The binder covered a surface formed mainly by β-strands and their adjoining loops on a PPC domain-containing protein from Spartinivicinus marinus. Every structure and binding outcome described here was computed, and none was measured.

Target sequence: MFIPAGTKTLKLSLTGGEGNADLYVSEAINGWPSATENDFSSTEEYSTDLIEINNPTSDQFYHIMIAPASTYSNVSLKAELIN

Starting binder sequence: RAVPLRFADGIELDLGYEEEDGDPPIQLAFRNPTRPPDAIEVRIAIRGDTLTLDARLRLRRGSRIVTRRLRVRARIERDADGEPVLRLIELTEQ

Structure prediction before any mutation:
Amino acid sequence: MFIPAGTKTLKLSLTGGEGNADLYVSEAINGWPSATENDFSSTEEYSTDLIEINNPTSDQFYHIMIAPASTYSNVSLKAELIN
Amino acid sequence: RAVPLRFADGIELDLGYEEEDGDPPIQLAFRNPTRPPDAIEVRIAIRGDTLTLDARLRLRRGSRIVTRRLRVRARIERDADGEPVLRLIELTEQ
Repeated sequence: MFIPAGTKTLKLSLTGGEGNADLYVSEAINGWPSATENDFSSTEEYSTDLIEINNPTSDQFYHIMIAPASTYSNVSLKAELIN
Repeated sequence: RAVPLRFADGIELDLGYEEEDGDPPIQLAFRNPTRPPDAIEVRIAIRGDTLTLDARLRLRRGSRIVTRRLRVRARIERDADGEPVLRLIELTEQ
């Protein structure tokens, strides 16, 4: 997800699937995120995963990794820039 | 291991699939530095060896907001070392 200058918040949410789906995010310069190496993570056990990044680093990309607990059916990611 | 997919209007999607112990992670990066989307909604499904990704992108075109829809279908295959790789079946934009 590219971040233009002036972006106030990057908001990510992960819904759907069964069990504990996990969401991992890193700045692209730091490589692809993983469960053991990431800049931001959400591993909520029973609810929607949510990551809010305030004042995200601009003029660059964030990489996103999704790890559904059991299936990739109906896994929905939303990523939104808030100015 | 991410596969770059290119669409019209300079939209790129880096799509990765890894196989680790437990659940296989999916890697996503949407690129469009000239006309970046300000919202992305993505639905992902894997059935057997087929990965389907449907995306809606919200784009600003001057004072107008435009929605683009992308569909990717890929087969999950094995390379010579047994590692998963994606073979593109379908790439469409609406």

In the starting model, binder strand 3 paired through I26 and L28 with the backbone of target I66 and I64, while strand 4 ran along target V75 to L81. The binder loop between them lay against target F2 and F61. Each variant was compared with the parent sequence, the best design up to that point.

Q27Y was predicted to bind more tightly and became the parent sequence. The glutamine, in strand 3, had rested against target W32; the tyrosine kept that contact and also reached target M65. An aromatic ring probably covered these nonpolar side chains better than an amide did.

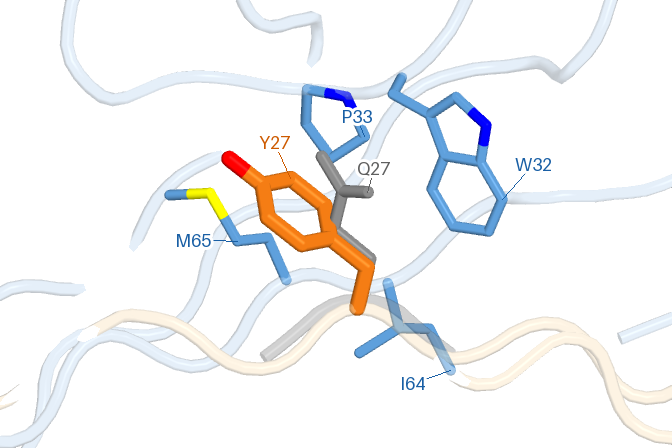
Q27Y is shown near target W32 and M65, with the old side chain gray, the new one orange and target residues blue. Dashes in these pictures mark polar contacts in a single prediction; some don't hold up in repeat predictions, and the text doesn't count them.

V42S+I46E was predicted to bind far more weakly. In strand 4, V42 had paired with the backbone of target L77, and I46 had both packed against and hydrogen-bonded to target Y72. The variant had no reliable pose, possibly because polar side chains destabilized this hydrophobic stretch.

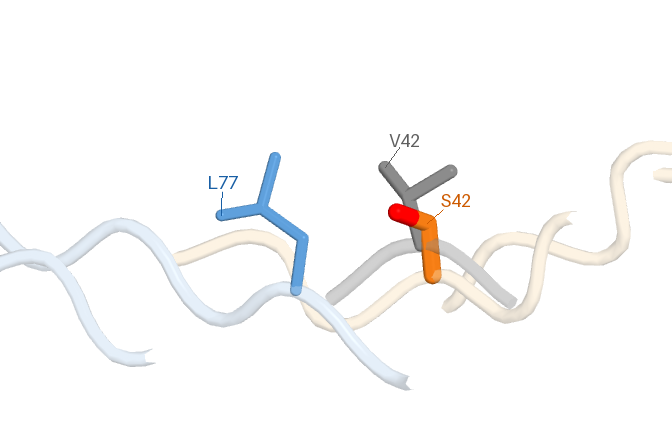
V42S is shown with target L77.

D14E weakened predicted binding. The aspartate, in strand 2, had lain against target W32, which the glutamate only grazed. With the charge unchanged, the longer side chain may simply have fitted less well.

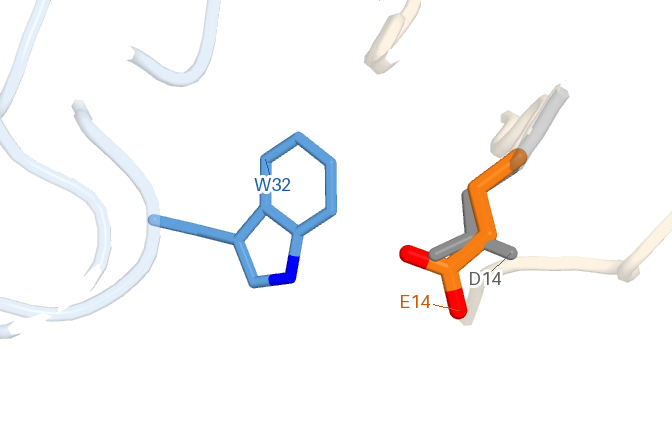
D14E is shown beside target W32.

For I26F+Y27F, the prediction was much weaker binding. Binder I26 had hydrogen-bonded through its backbone to target I66 and Y72 and packed against the latter, while Y27 had covered target W32 and M65. No dependable complex emerged, and the added bulk at position 26 could not be separated from the lost hydroxyl at 27.

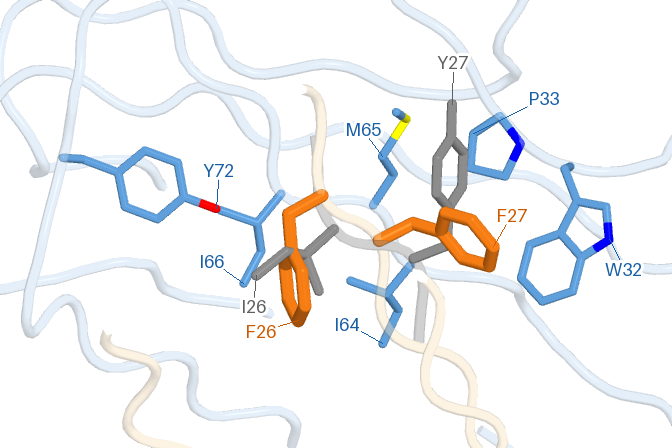
I26F+Y27F is shown with target W32, M65, I66 and Y72.

L28Y was also predicted to bind far more weakly. The leucine had paired with the backbone of target I64, and this mutation alone left the binder without a well-defined pose. A larger, more polar ring may not have fitted where the strands met.

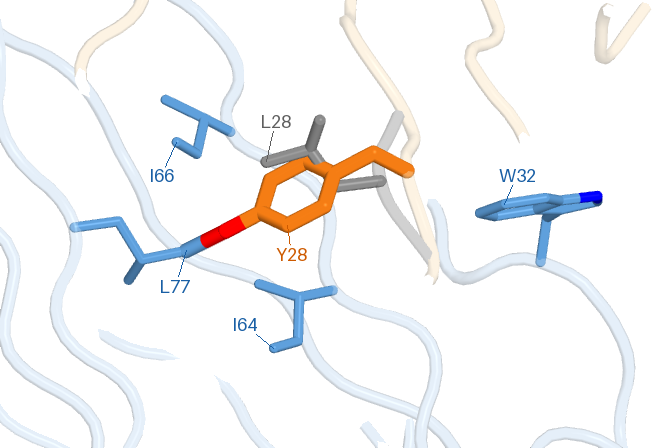
L28Y is shown among target W32, I64, I66 and L77.

With N32R+P36R, predicted binding fell sharply. In the connecting loop, N32 had only brushed target F61, whereas P36 had rested on target F2. The variant could not be placed with confidence; loss of the rigid proline or the added positive charge may have contributed.

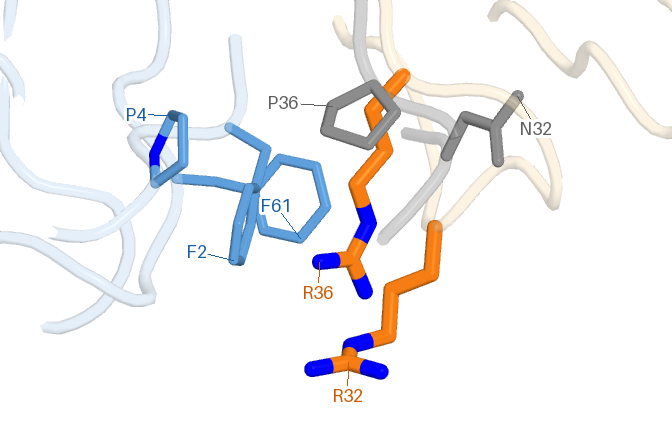
N32R+P36R is shown with target F2, P4 and F61.

D38L+R43S was predicted to bind much more weakly. In strand 4, D38 had paired with and packed against target L81, while R43 had made marginal contact with target V75 and S76. Both mutations removed a charge, but without a reliable pose the cause remained unclear.

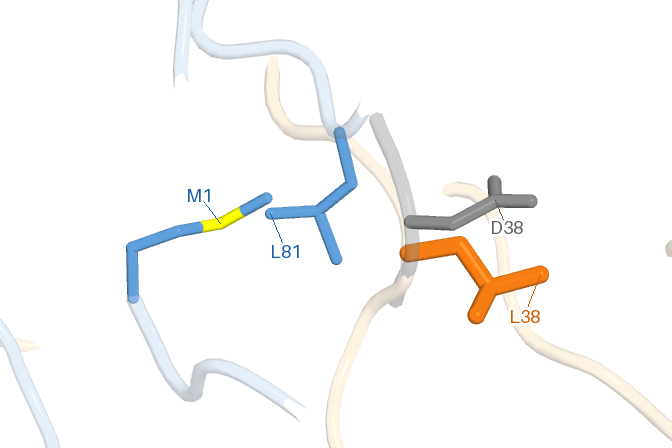
D38L is shown with target M1 and L81.

P33K left predicted binding essentially unchanged and was not retained. The loop proline had scarcely touched target F61, whereas the lysine lay against target F2 and F61. The added contact brought no evident benefit.

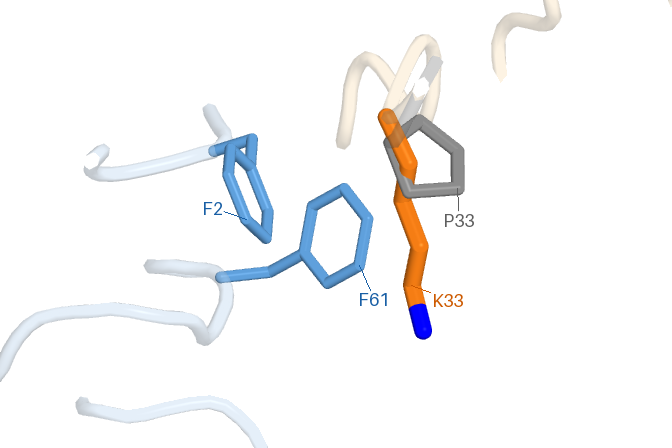
P33K is shown beside target F2 and F61.

Y27W+R58L was predicted to bind far more weakly. It replaced the tyrosine over target W32 and M65 and removed the salt bridge from R58, in binder strand 5, to target E80. No trustworthy pose resulted, and either the larger ring or the lost arginine could have been responsible.

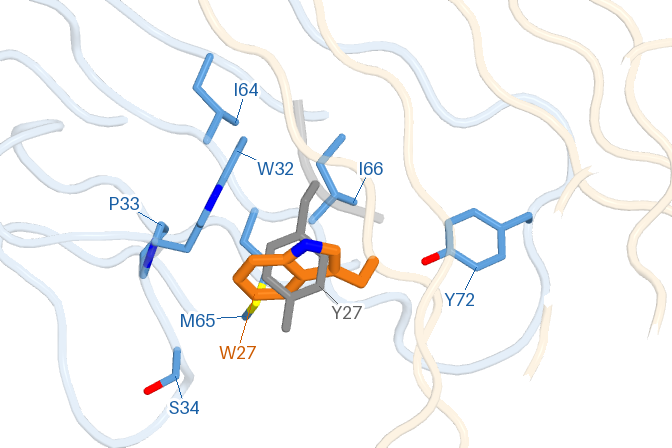
Y27W is shown near target W32 and M65, with the variant laid onto the earlier design's pose.

P25A+A39F was predicted to bind far more tightly, and both mutations were carried forward. In strand 4, A39 had contacted target E80, and the phenylalanine spanned target K78 and E80, plausibly along their aliphatic portions. In strand 3, A25 only skimmed target M65, on which the proline had packed. Elsewhere, binder E20 reached target P68, and binder D23 and I46 gained hydrogen bonds to target T71 and S73, respectively, although I26 and I46 stopped packing against target Y72. Neither mutation could be credited alone.

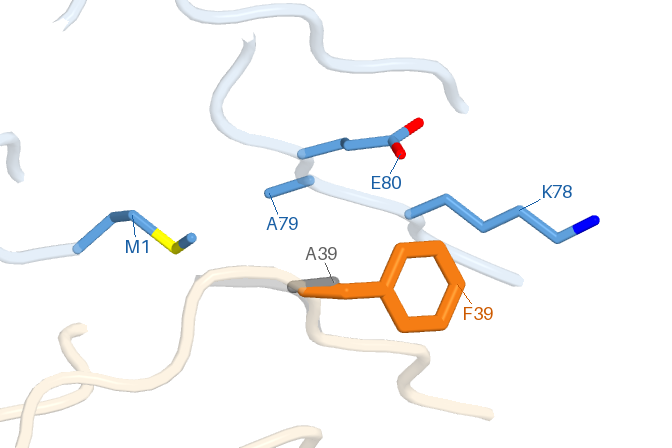
A39F is shown with target M1, K78, A79 and E80.

F30Y+I44M gave weaker predicted binding, in a different pose. Binder F30 had lightly touched target M1, F2 and F61, and I44 had paired with target V75. Now Y30 paired with target V75, while M44 paired with target F2 and lay against M1, suggesting that the binder strands had exchanged partners.

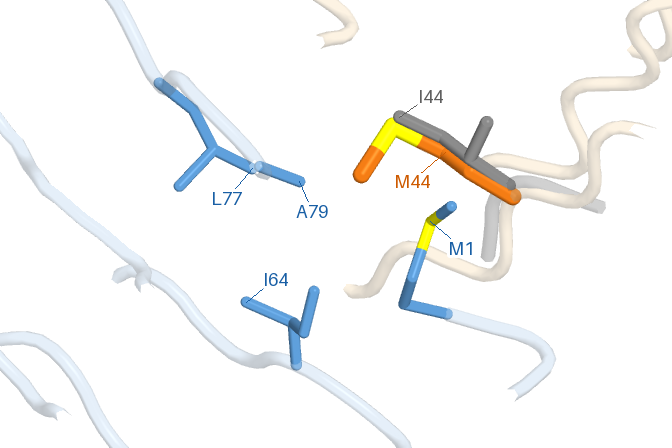
I44M is shown with target M1, I64, L77 and A79, with the old binder laid onto the new pose.

A29M+I44T was predicted to bind much more weakly. Binder A29 had sat against target W32, but the methionine met target F61 and H63, and binder A2 and D14 also lost their contact with W32. T44 kept the backbone pairing with target V75 and touched target Y72. Uncovering the tryptophan may have outweighed new packing elsewhere, although the polar threonine could also have contributed.

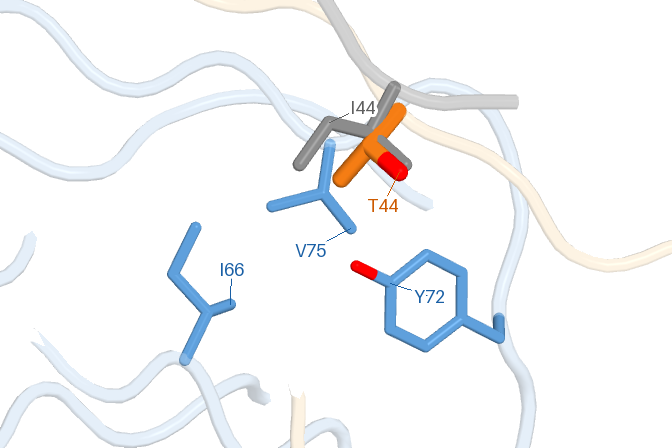
I44T is shown with target I66, Y72 and V75.

R31P+F39E was predicted to bind more tightly and became the parent sequence. Binder E39 still lay along target K78 and now formed a salt bridge to it, despite the nearby like charge of target E80. P31 preserved the loop's contact with target F61, and neighboring F30 gained a backbone hydrogen bond to target F2. The new charge pair, a stiffer loop or both may have offset the loss of binder D14 from target W32 and of binder R58 from target E80.

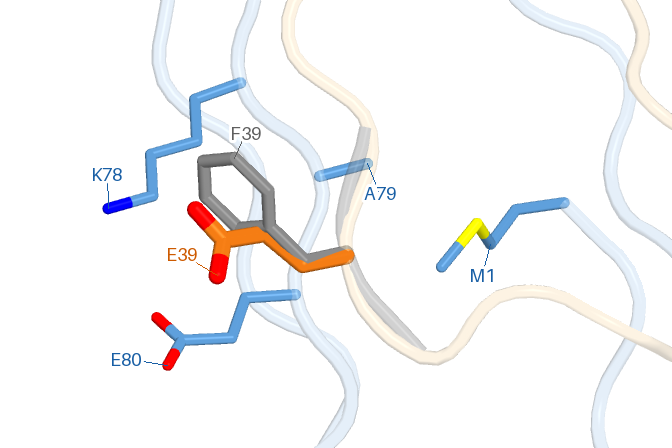
F39E is shown with target M1, K78, A79 and E80.

Weaker binding was predicted for P24Y+I40M. Binder Y24 kept the proline's contacts with target Y72 and added a hydrogen bond to its backbone, while M40 kept those with target M1 and A79 and added packing on A79. However, binder E20 left target P68 and I46 lost its pairing with target S73, so the new side chains may have been accommodated at a cost elsewhere.

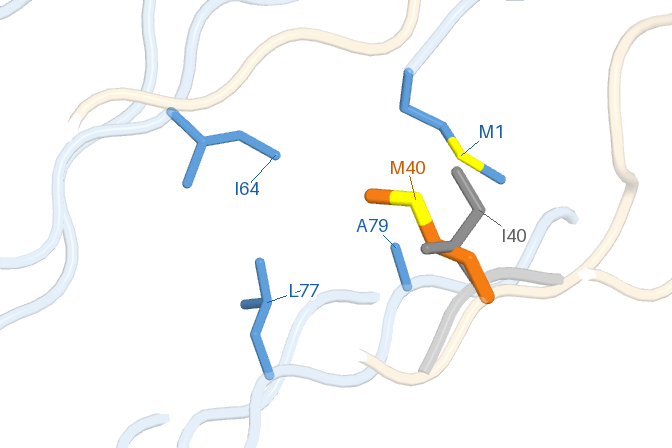
I40M is shown among target M1, I64, L77 and A79.

Y27E+P31R was predicted to bind more weakly, and the pose changed. Binder residue 27 left target W32 and M65 for a salt bridge with target K78, while residue 31 left target F61 and barely reached target N74. A carboxylate was probably a poor match for the patch that the tyrosine had covered, though its effect was not isolated.

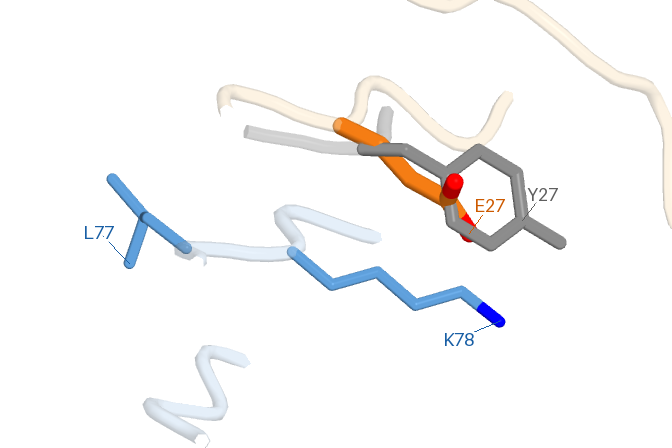
Y27E is shown with target L77 and K78, with the old binder laid onto the new pose.

D23Y+I40D greatly weakened predicted binding. Binder D23 had contacted target P68 and hydrogen-bonded to target T71, and I40 had packed against target M1 while pairing with target A79. No reliable pose remained, perhaps because of the lost aspartate interaction or the charge introduced at a nonpolar contact.

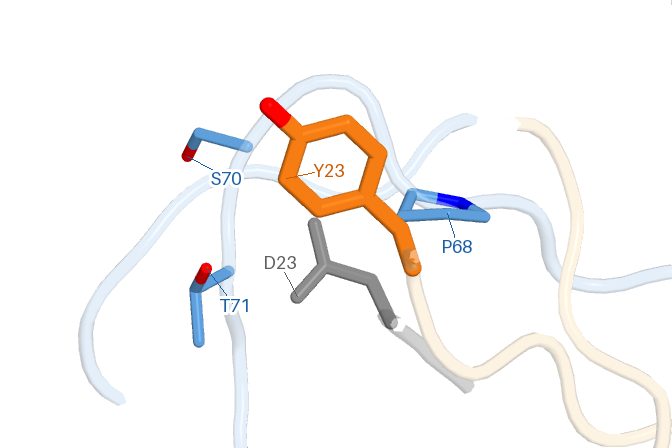
D23Y is shown near target P68, S70 and T71, with the variant laid onto the earlier design's pose.

I44L was predicted to bind about as tightly as the parent sequence and was not adopted. The leucine maintained backbone pairing with target V75 and added packing against it, consistent with tolerance for a similarly sized aliphatic side chain.

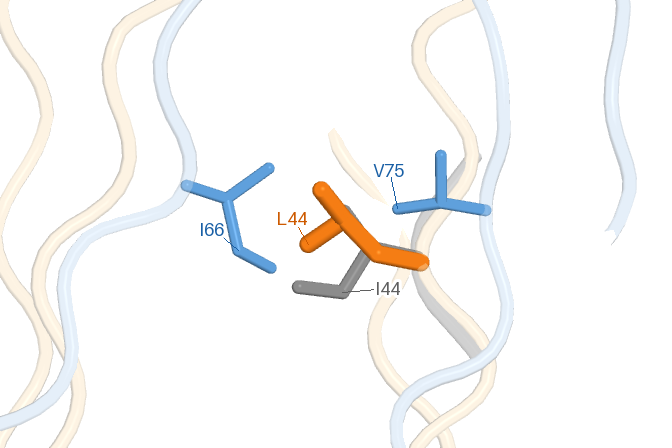
I44L is shown with target I66 and V75.

P33K, made this time in the later parent sequence, was predicted to bind more weakly. Here the proline already rested on target F2. The lysine contacted target F2 and F61, but binder P36 lost its contact with target P4, suggesting that the loop had become less tolerant of this mutation.

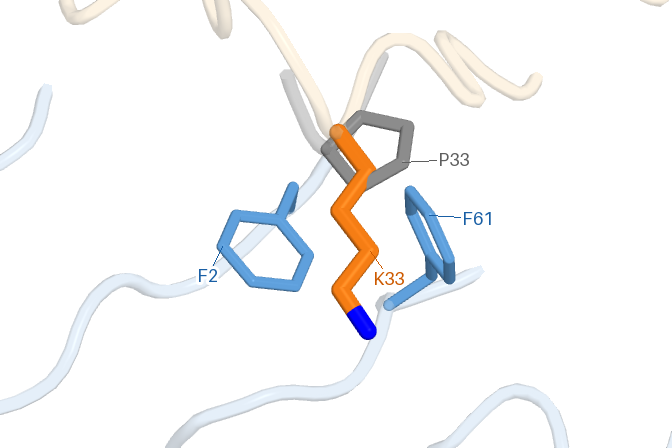
P33K is shown with target F2 and F61.

The best design overall was P25A+Q27Y+R31P+A39E, which had a confidently modelled interface and was predicted to bind far more tightly than the starting binder.

Final binder sequence: RAVPLRFADGIELDLGYEEEDGDPAIYLAFPNPTRPPDEIEVRIAIRGDTLTLDARLRLRRGSRIVTRRLRVRARIERDADGEPVLRLIELTEQ

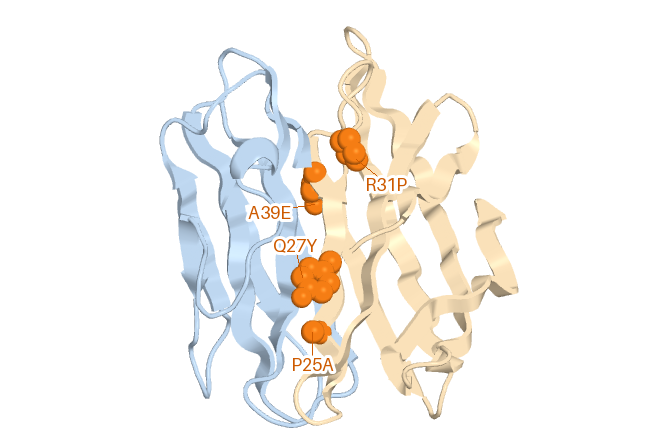
The whole final complex is shown with the target pale blue, the binder pale orange and side chains that differ from the start as orange spheres.

Taken together, the predictions favored a binder that paired its backbone with the target's strands: positions 26, 28 and 30 with target I66, I64 and the N-terminus, and the even positions from 38 to 46 with target L81 through S73. They favored tyrosine at binder position 27 over target W32 and M65, with a small alanine retained at 29. At position 39, phenylalanine and glutamate both reached target K78 in variants predicted to bind more tightly, accompanied by alanine at 25 and proline at 31, respectively. The preferred binder also kept aspartate at 14 and 23, aliphatic residues at 26, 28, 40, 42, 44 and 46, and a proline-rich loop against target F2, P4 and F61.

The predictions most directly disfavored tyrosine at binder position 28, glutamate at 14 and, in the final background, lysine at 33. Paired mutations argued less directly against polar or charged replacements for the aliphatic residues of strand 4, and against exchanging the tyrosine at 27 for phenylalanine, tryptophan or glutamate. Added local contact did not by itself ensure tighter predicted binding.